# Mutating a minibinder against a DUF4404 family protein

The target is a DUF4404 family protein from Desulfobacterales.

Target sequence: MLKHTLEKIETKIKYSPNIPKDKKKEYFELLNELNADINELSKTQKETAESIKGFTKISAHEATRDQIDPNLVRISLEGLSSSVKELHASYPKLVNTVNSICSFLSKIGI

Starting binder: MPRLSPRDQRKYGRLARRALRENARLRRKLKALLASGPDYDPHDIYAMARYLLRRDFSGRYSREEIRLMGIALGQNREIIRREPD

A model of the two together, with the target as the first chain:
């Protein structure tokens, strides 16, 4: 399930003209880490894992549109960050991966 | 995302529509989401709707009611489209 969603996100990033090639590679590595972390999380917190997946998809889509709506980018990244807020103690690697993704997406548009 | 029974879809769809009528910020953001994402699926709508409902309505609806309202919006996005801007 998540792997399929991440593949859709990868396609959007791969064909985005605004993202340098080395930044695309870095982002894909973060997505792979996220996939592994989310698969583990889904064993015990399926709803939270689904929320992280959904907001990752929404955030990537909104950050890579031709005409960006800054309010939608902001709210989707807030949703992504919020989805991991209670996981700091139990899943610190996952939280760090999500924070790195949020940082990357907030800087798209160079 | 679980599916709601037809009865629960009607019940929580009505609650969701009421929340959209009462909160212009919620309504505008969900309408903008539908306009911007040509292929957002029900899960995507659910994720955003649940987040916005919890942020704006946690004092009025329980967490479970908010979850079910979000599912209802994901299952029937026409609730969002039919509300005036």
């Amino acid at each position: 399930m998540l792997k399929h969603t991440l593949e859709k996100i990868e396609t959007k990033i791969k064909y985005s003209p605004n993202i340098p090639k080395d930044k695309k590679k870095e982002y894909f590595e973060l997505l792979n880490e996220l996939n592994a972390d989310i698969n583990e999380l889904s064993k015990t917190q399926k709803e939270t894992a689904e929320s992280i997946k959904g907001f990752t998809k929404i955030s990537a889509h909104e950050a890579t549109r031709d005409q960006i709506d800054p309010n939608l980018v902001r709210i989707s990244l807030e949703g992504l960050s919020s989805s991991v807020k209670e996981l700091h103690a139990s899943y610190p690697k996952l939280v760090n991966t999500v924070n790195s993704i949020c940082s990357f997406l907030s800087k798209i548009g160079i | 995302m679980p599916r709601l029974s037809p009865r629960d879809q009607r019940k929580y769809g009505r609650l969701a529509r009421r929340a959209l009528r009462e909160n212009a910020r919620l309504r505008r953001k969900l309408k903008a989401l539908l306009a911007s994402g040509p292929d957002y699926d029900p899960h995507d709508i659910y994720a955003m709707a649940r987040y916005l409902l919890r942020r704006d309505f946690s004092g009025r609806y329980s967490r479970e009611e908010i979850r079910l309202m979000g599912i209802a919006l994901g299952q029937n996005r026409e609730i969002i489209r039919r509300e005036p801007d």

Nothing here has been tested in the lab, so every structure and every effect on binding is a model's prediction.

## Trial 1: A47H

Ala47, on the binder's third helix, rests its methyl group against the target's Phe55. Replacing it with histidine is predicted to be beneficial, and A47H enters the baseline.

His47 keeps the Phe55 contact, reaches the target's Glu50 and Ser51, and hydrogen-bonds to the Glu50 backbone. Meanwhile the binder's His43 loses its own contacts with Glu50. The trade probably pays because one ring now supplies both broader packing and a polar contact.

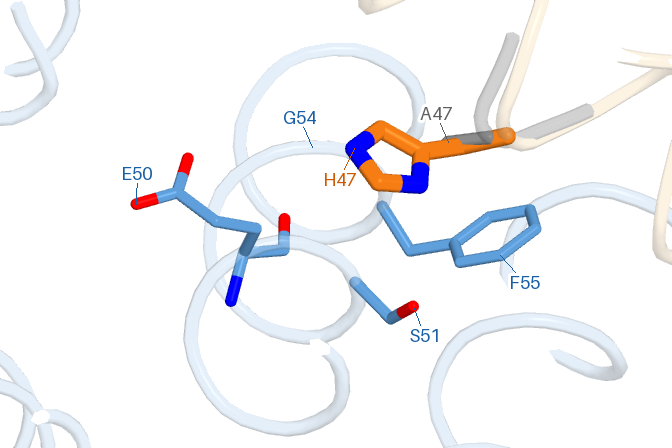
A47H beside target Glu50, Ser51 and Phe55, with the old side chain in gray, the new one in orange and the target's residues in blue. Here and below, any dashes link polar atoms that lie close in one sampled model; the description keeps to bonds found in a majority of the models.

## Trial 2: A32Y

On the binder's second helix, Ala32 sits against the target's Leu72. A tyrosine here is computed to be strongly unfavorable, so alanine stays.

Tyr32 still touches Leu72 but finds no new partner, and the binder's Ser36, one turn away, loses hydrogen bonds to the target's His61 and Glu62. The large ring may be wedging this end of the helix out of position.

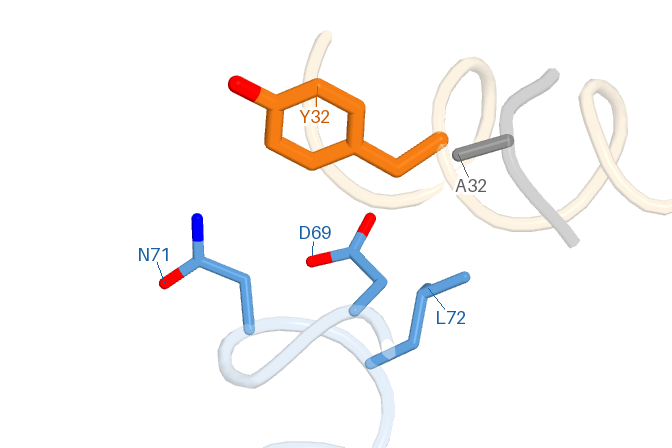
A32Y with target Asp69, Asn71 and Leu72.

## Trial 3: R55F

The binder's Arg55, on the third helix, only grazes the target's Ile75 and Glu78. Swapping it for phenylalanine is predicted to be deleterious.

The ring makes no lasting contact with the target. Arginine may offer a loose attraction to the acidic Glu78 that an uncharged side chain cannot.

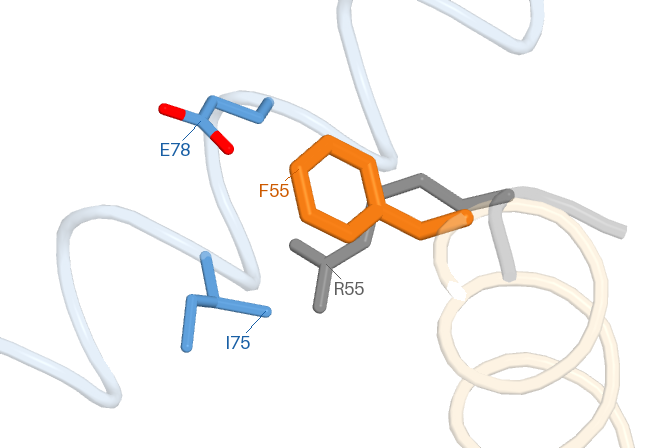
R55F with target Ile75 and Glu78.

## Trial 4: S36W

In the baseline, Ser36 on the binder's second helix hydrogen-bonds to the target's Glu62 and Arg65 and makes a backbone hydrogen bond with His61. Mutation to tryptophan is computed to be unfavorable.

Trp36 lies against Arg65, and the binder's Asp39 now touches His61, but the serine's hydrogen bonds are gone. This polar patch seems better served by a small hydroxyl than by a broad ring.

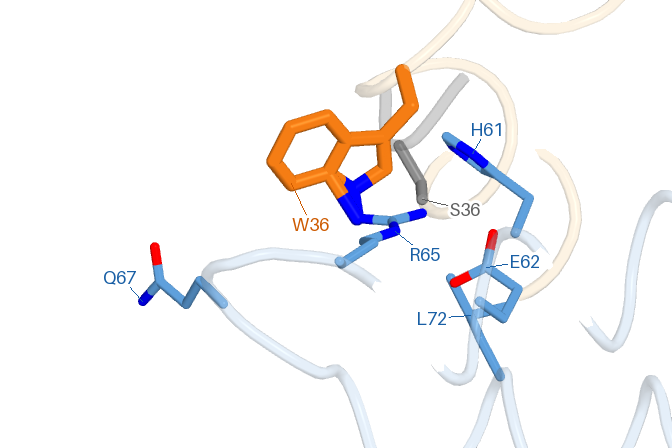
S36W near target His61, Glu62 and Arg65.

## Trial 5: D44W

Asp44, on the binder's third helix, forms a salt bridge with the target's Lys57 and fits against both Lys57 and Ile58. Tryptophan in its place is predicted to be deleterious.

Trp44 retains only the Ile58 contact. Its hydrophobic surface apparently does not compensate for the lost charge pair.

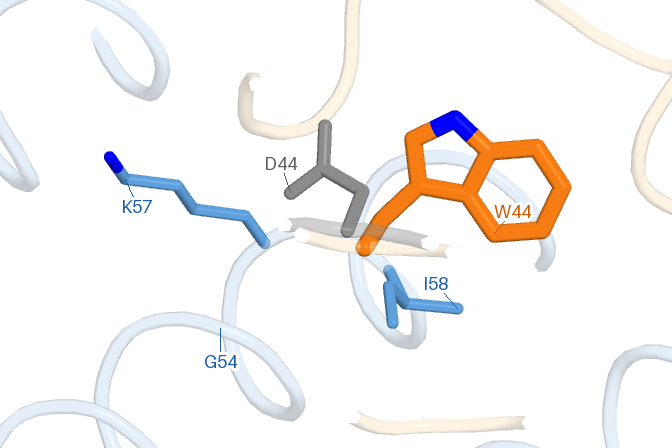
D44W with target Gly54, Lys57 and Ile58.

## Trial 6: L52K

This mutation puts lysine in place of the binder's Leu52, a third-helix residue in light contact with the target's Ile75. The computed effect is strongly unfavorable.

Lys52 brushes Ile75 much as leucine does, while the binder's Ser36 shifts its backbone hydrogen bond from the target's His61 to Arg65. These contacts do not explain so large a penalty. One possibility is the cost of placing a charge in hydrophobic surroundings.

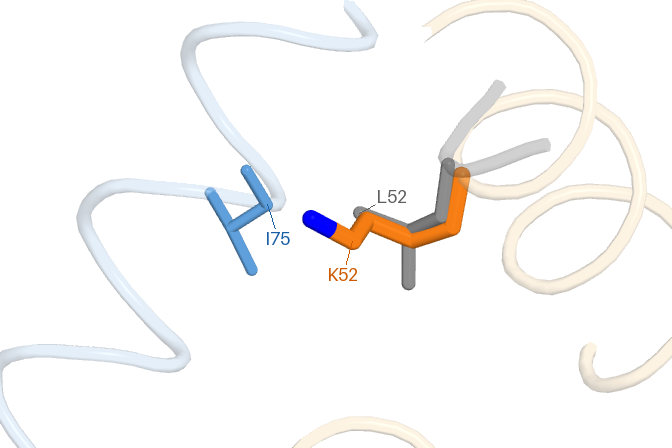
L52K beside target Ile75.

## Trial 7: D44G

The binder's Asp44, paired with the target's Lys57 and touching Ile58, now becomes glycine. This is predicted to be highly deleterious.

Gly44 makes only glancing contact with Ile58, the salt bridge disappears, and the binder's Ser36 loses hydrogen bonds to the target's His61 and Arg65. Glycine also tends to destabilize helices, which may add to the damage.

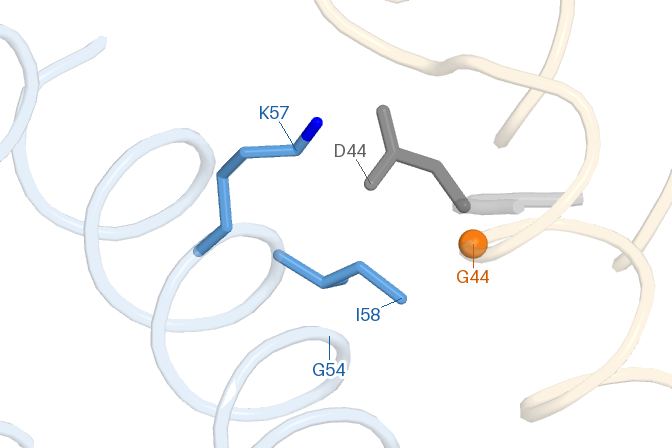
D44G with target Gly54, Lys57 and Ile58.

## Trial 8: R55Y

Tyrosine replaces the binder's Arg55, at the fringe of the target's Ile75 and Glu78. Relative to the baseline, the change is computed to be very unfavorable.

Like phenylalanine, Tyr55 finds no stable partner. The binder also loses the contact from Ala32 to target Leu72 and the salt bridge from Arg50 to target Glu47. Both trials suggest that a flexible, positive side chain suits this edge better than an aromatic one.

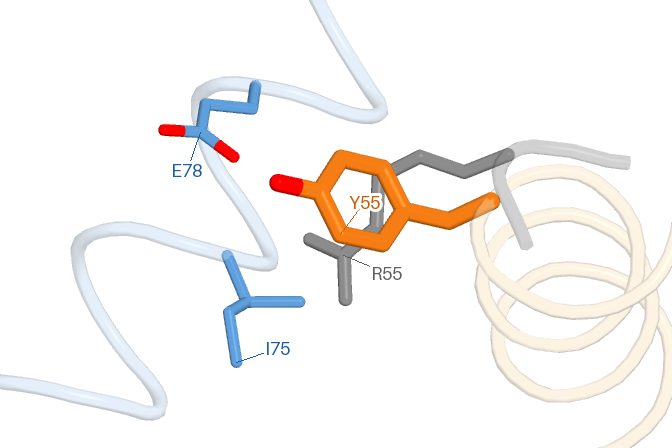
R55Y with target Ile75 and Glu78.

## Trial 9: Y51I

From the binder's third helix, Tyr51 spreads across the target's Phe55, Ile75, Glu78, Gly79 and Ser82. Shortening it to isoleucine is predicted to be strongly deleterious.

Ile51 reaches only Phe55 and Gly79. Elsewhere, the binder's Ala32 leaves target Leu72, and its Ser36 and His47 lose their backbone hydrogen bonds with the target. A glycine such as Gly79 leaves room on a helix surface, and the flat tyrosine ring probably fills that space and helps seat the whole binder.

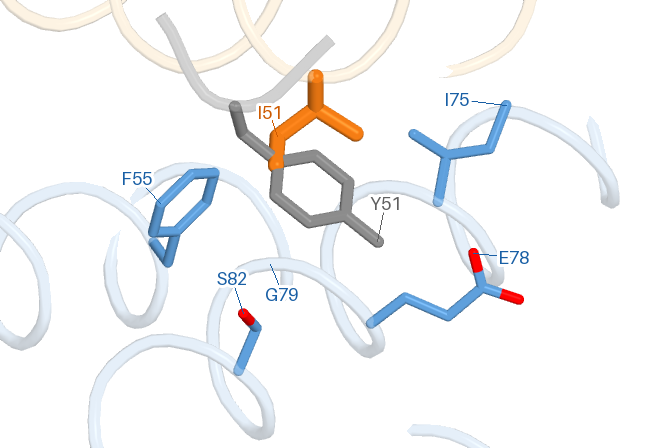
Y51I among target Phe55, Ile75, Glu78, Gly79 and Ser82.

## Trial 10: K29E

Lys29, on the binder's second helix, leans on the target's Ile75, and in the starting design it lies near the target's positively charged Arg74. Reversing its charge with glutamate is computed to be favorable, and K29E joins A47H in the baseline.

Glu29 keeps the Ile75 contact and adds a hydrogen bond to the target's Asn71. Removing a positive charge near Arg74 may help too, although no salt bridge appears.

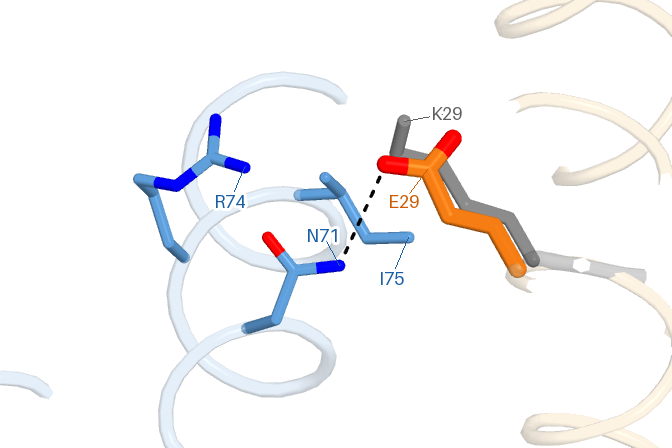
K29E with target Asn71, Arg74 and Ile75.

## Trial 11: E78D

The binder's own Glu78 lies on its fifth helix and has no persistent contact with the target. Trimming it to aspartate is predicted to be neutral, and the baseline is unchanged.

Asp78 is just as uninvolved, as one would expect when the charge is conserved at a site away from the interface.

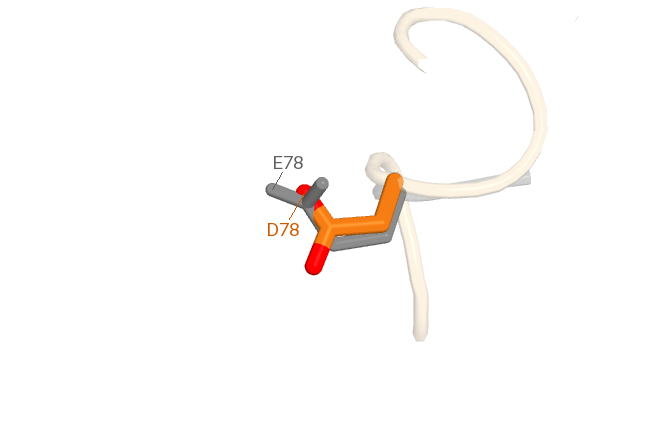
E78D on the binder, with no target residue near enough to draw.

## Trial 12: A32V

The binder's Ala32, next to the target's Leu72, changes to valine this time. The mutation is computed to be unfavorable.

Val32 keeps the Leu72 contact, but its neighbors on the helix suffer. Glu29 loses its hydrogen bond to target Asn71, and Ser36 loses those to target His61 and Glu62 while gaining a backbone bond with Arg65. Together with A32Y, this suggests there is little room for anything larger than a methyl group.

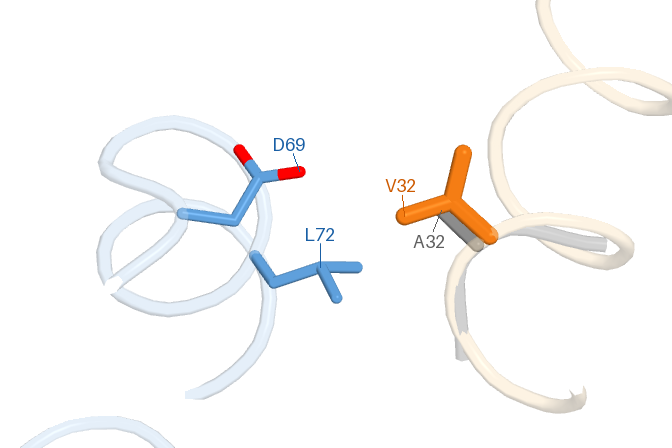
A32V with target Asp69 and Leu72.

## Trial 13: Y46F

Tyr46, on the binder's third helix, just skims the target's Glu47. Removing its hydroxyl to give phenylalanine has a neutral predicted effect, and tyrosine is retained.

Phe46 has no regular contact with the target, so the faint interaction with Glu47 probably contributes little.

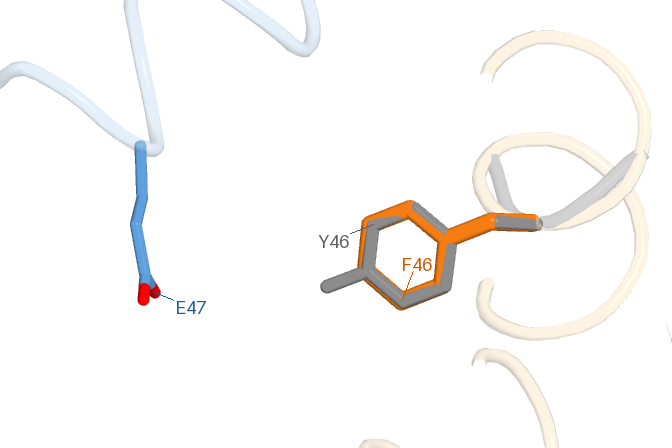
Y46F beside target Glu47.

## Trial 14: D44Y

Tyrosine takes the place of the binder's Asp44, which touches the target's Ile58 and forms a salt bridge with Lys57. The substitution is predicted to be deleterious.

Tyr44 touches both residues and hydrogen-bonds to Lys57, but it has no charge. The binder's Asp41 also loses its salt bridge with Lys57, and Glu29 and Ser36 lose hydrogen bonds to target Asn71 and Arg65, respectively. Every replacement tried at position 44 removes the carboxylate and fares worse, which points to the charge pair as important.

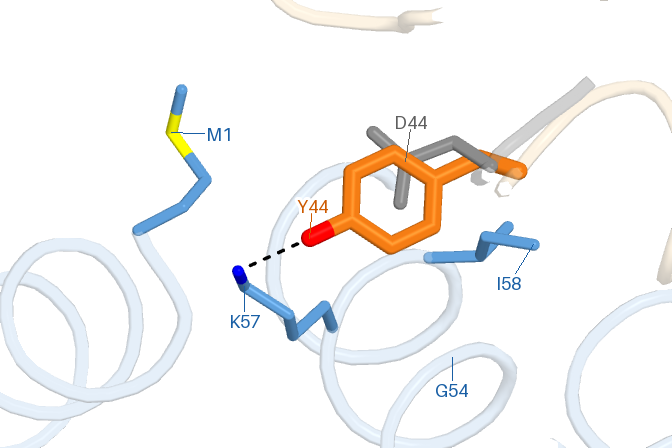
D44Y near target Gly54, Lys57 and Ile58.

## Trial 15: H47L

The binder's His47 contacts the target's Glu50, Ser51 and Phe55 and hydrogen-bonds to the Glu50 backbone. Leucine here is predicted to be neutral, so histidine remains in the baseline.

Leu47 gives up the hydrogen bond and nestles against target Ser51, Gly54, Phe55 and Ile58. Nearby binder residues adjust: His43 returns to Glu50, Tyr51 trades Phe55 for Ile75, and Asp44 packs less closely with Lys57. Hydrophobic packing seems to make up for the lost polar contact, suggesting that filling this space matters more than the particular chemistry.

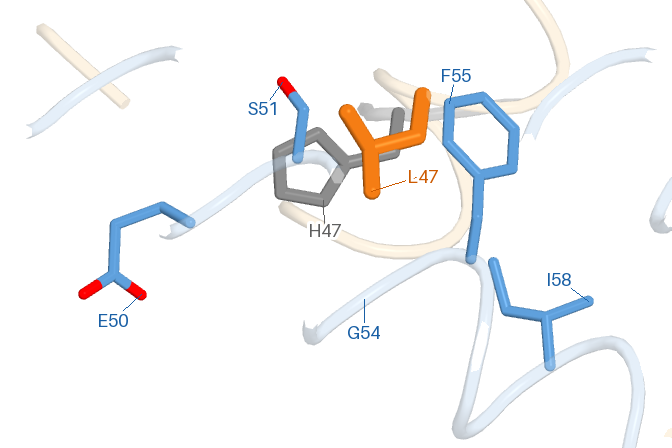
H47L among target Glu50, Ser51, Gly54, Phe55 and Ile58.

## Trial 16: G37T

Gly37, in the loop after the binder's second helix, comes just within reach of the target's His61. A threonine is computed to make no real difference and is not carried forward.

Thr37 rests against His61, but the binder's Ser36 loses its backbone hydrogen bond with that residue. The gain and the loss may cancel.

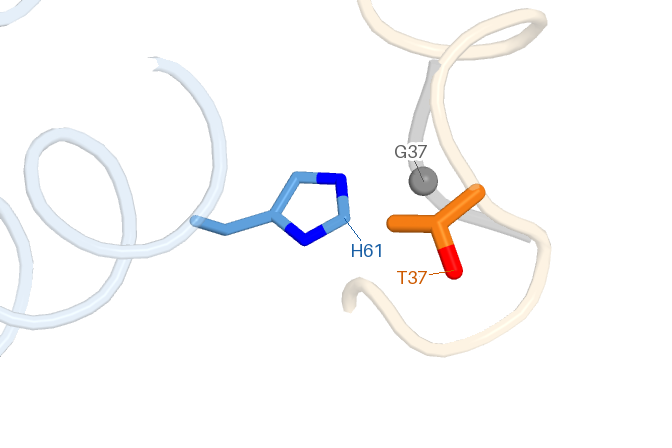
G37T beside target His61.

## The final design and what the target wants

The best design is A47H+K29E. It is predicted to be far more favorable than the starting binder, and its interface is modelled with confidence.

Final binder: MPRLSPRDQRKYGRLARRALRENARLRRELKALLASGPDYDPHDIYHMARYLLRRDFSGRYSREEIRLMGIALGQNREIIRREPD

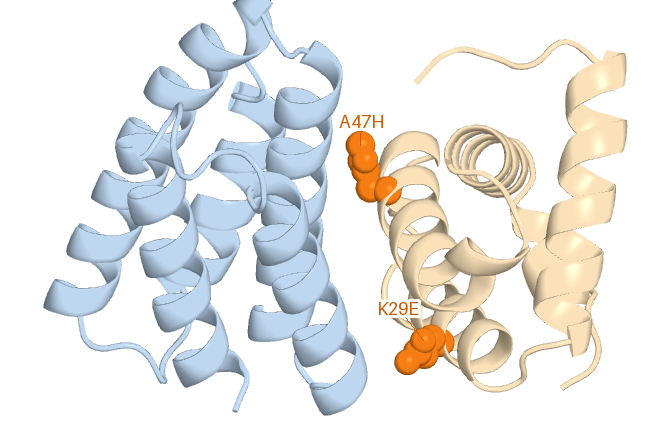
The whole final complex, with the target in pale blue, the binder in pale orange and the side chains of A47H+K29E as orange spheres.

The predictions favor a hydrophobic center covering the target's Phe55, Ile58 and Ile75. The binder's Met48, never mutated here, touches all three. Around it, position 51 does much better with a broad tyrosine than with isoleucine, and position 52 with leucine than with lysine. Position 47 benefits from more bulk than alanine offers, with histidine and leucine performing about equally.

Around that center, the predictions favor polar groups that complement the target. The binder's Asp44 and Asp41 pair with target Lys57, Glu29 bonds to Asn71 near Arg74, and the small Ser36 links His61, Glu62 and Arg65. Binder Tyr40 also contacts target Ile58, His61 and Glu62, though it, like Asp41, was not varied.

The changes to avoid, according to the predictions, are extra bulk at Ala32 or Ser36, loss of the charge at Asp44, and aromatic rings in place of Arg55. A larger side chain appears to help only where there is space to fill, and in tight spots it can cost its neighbors their hydrogen bonds.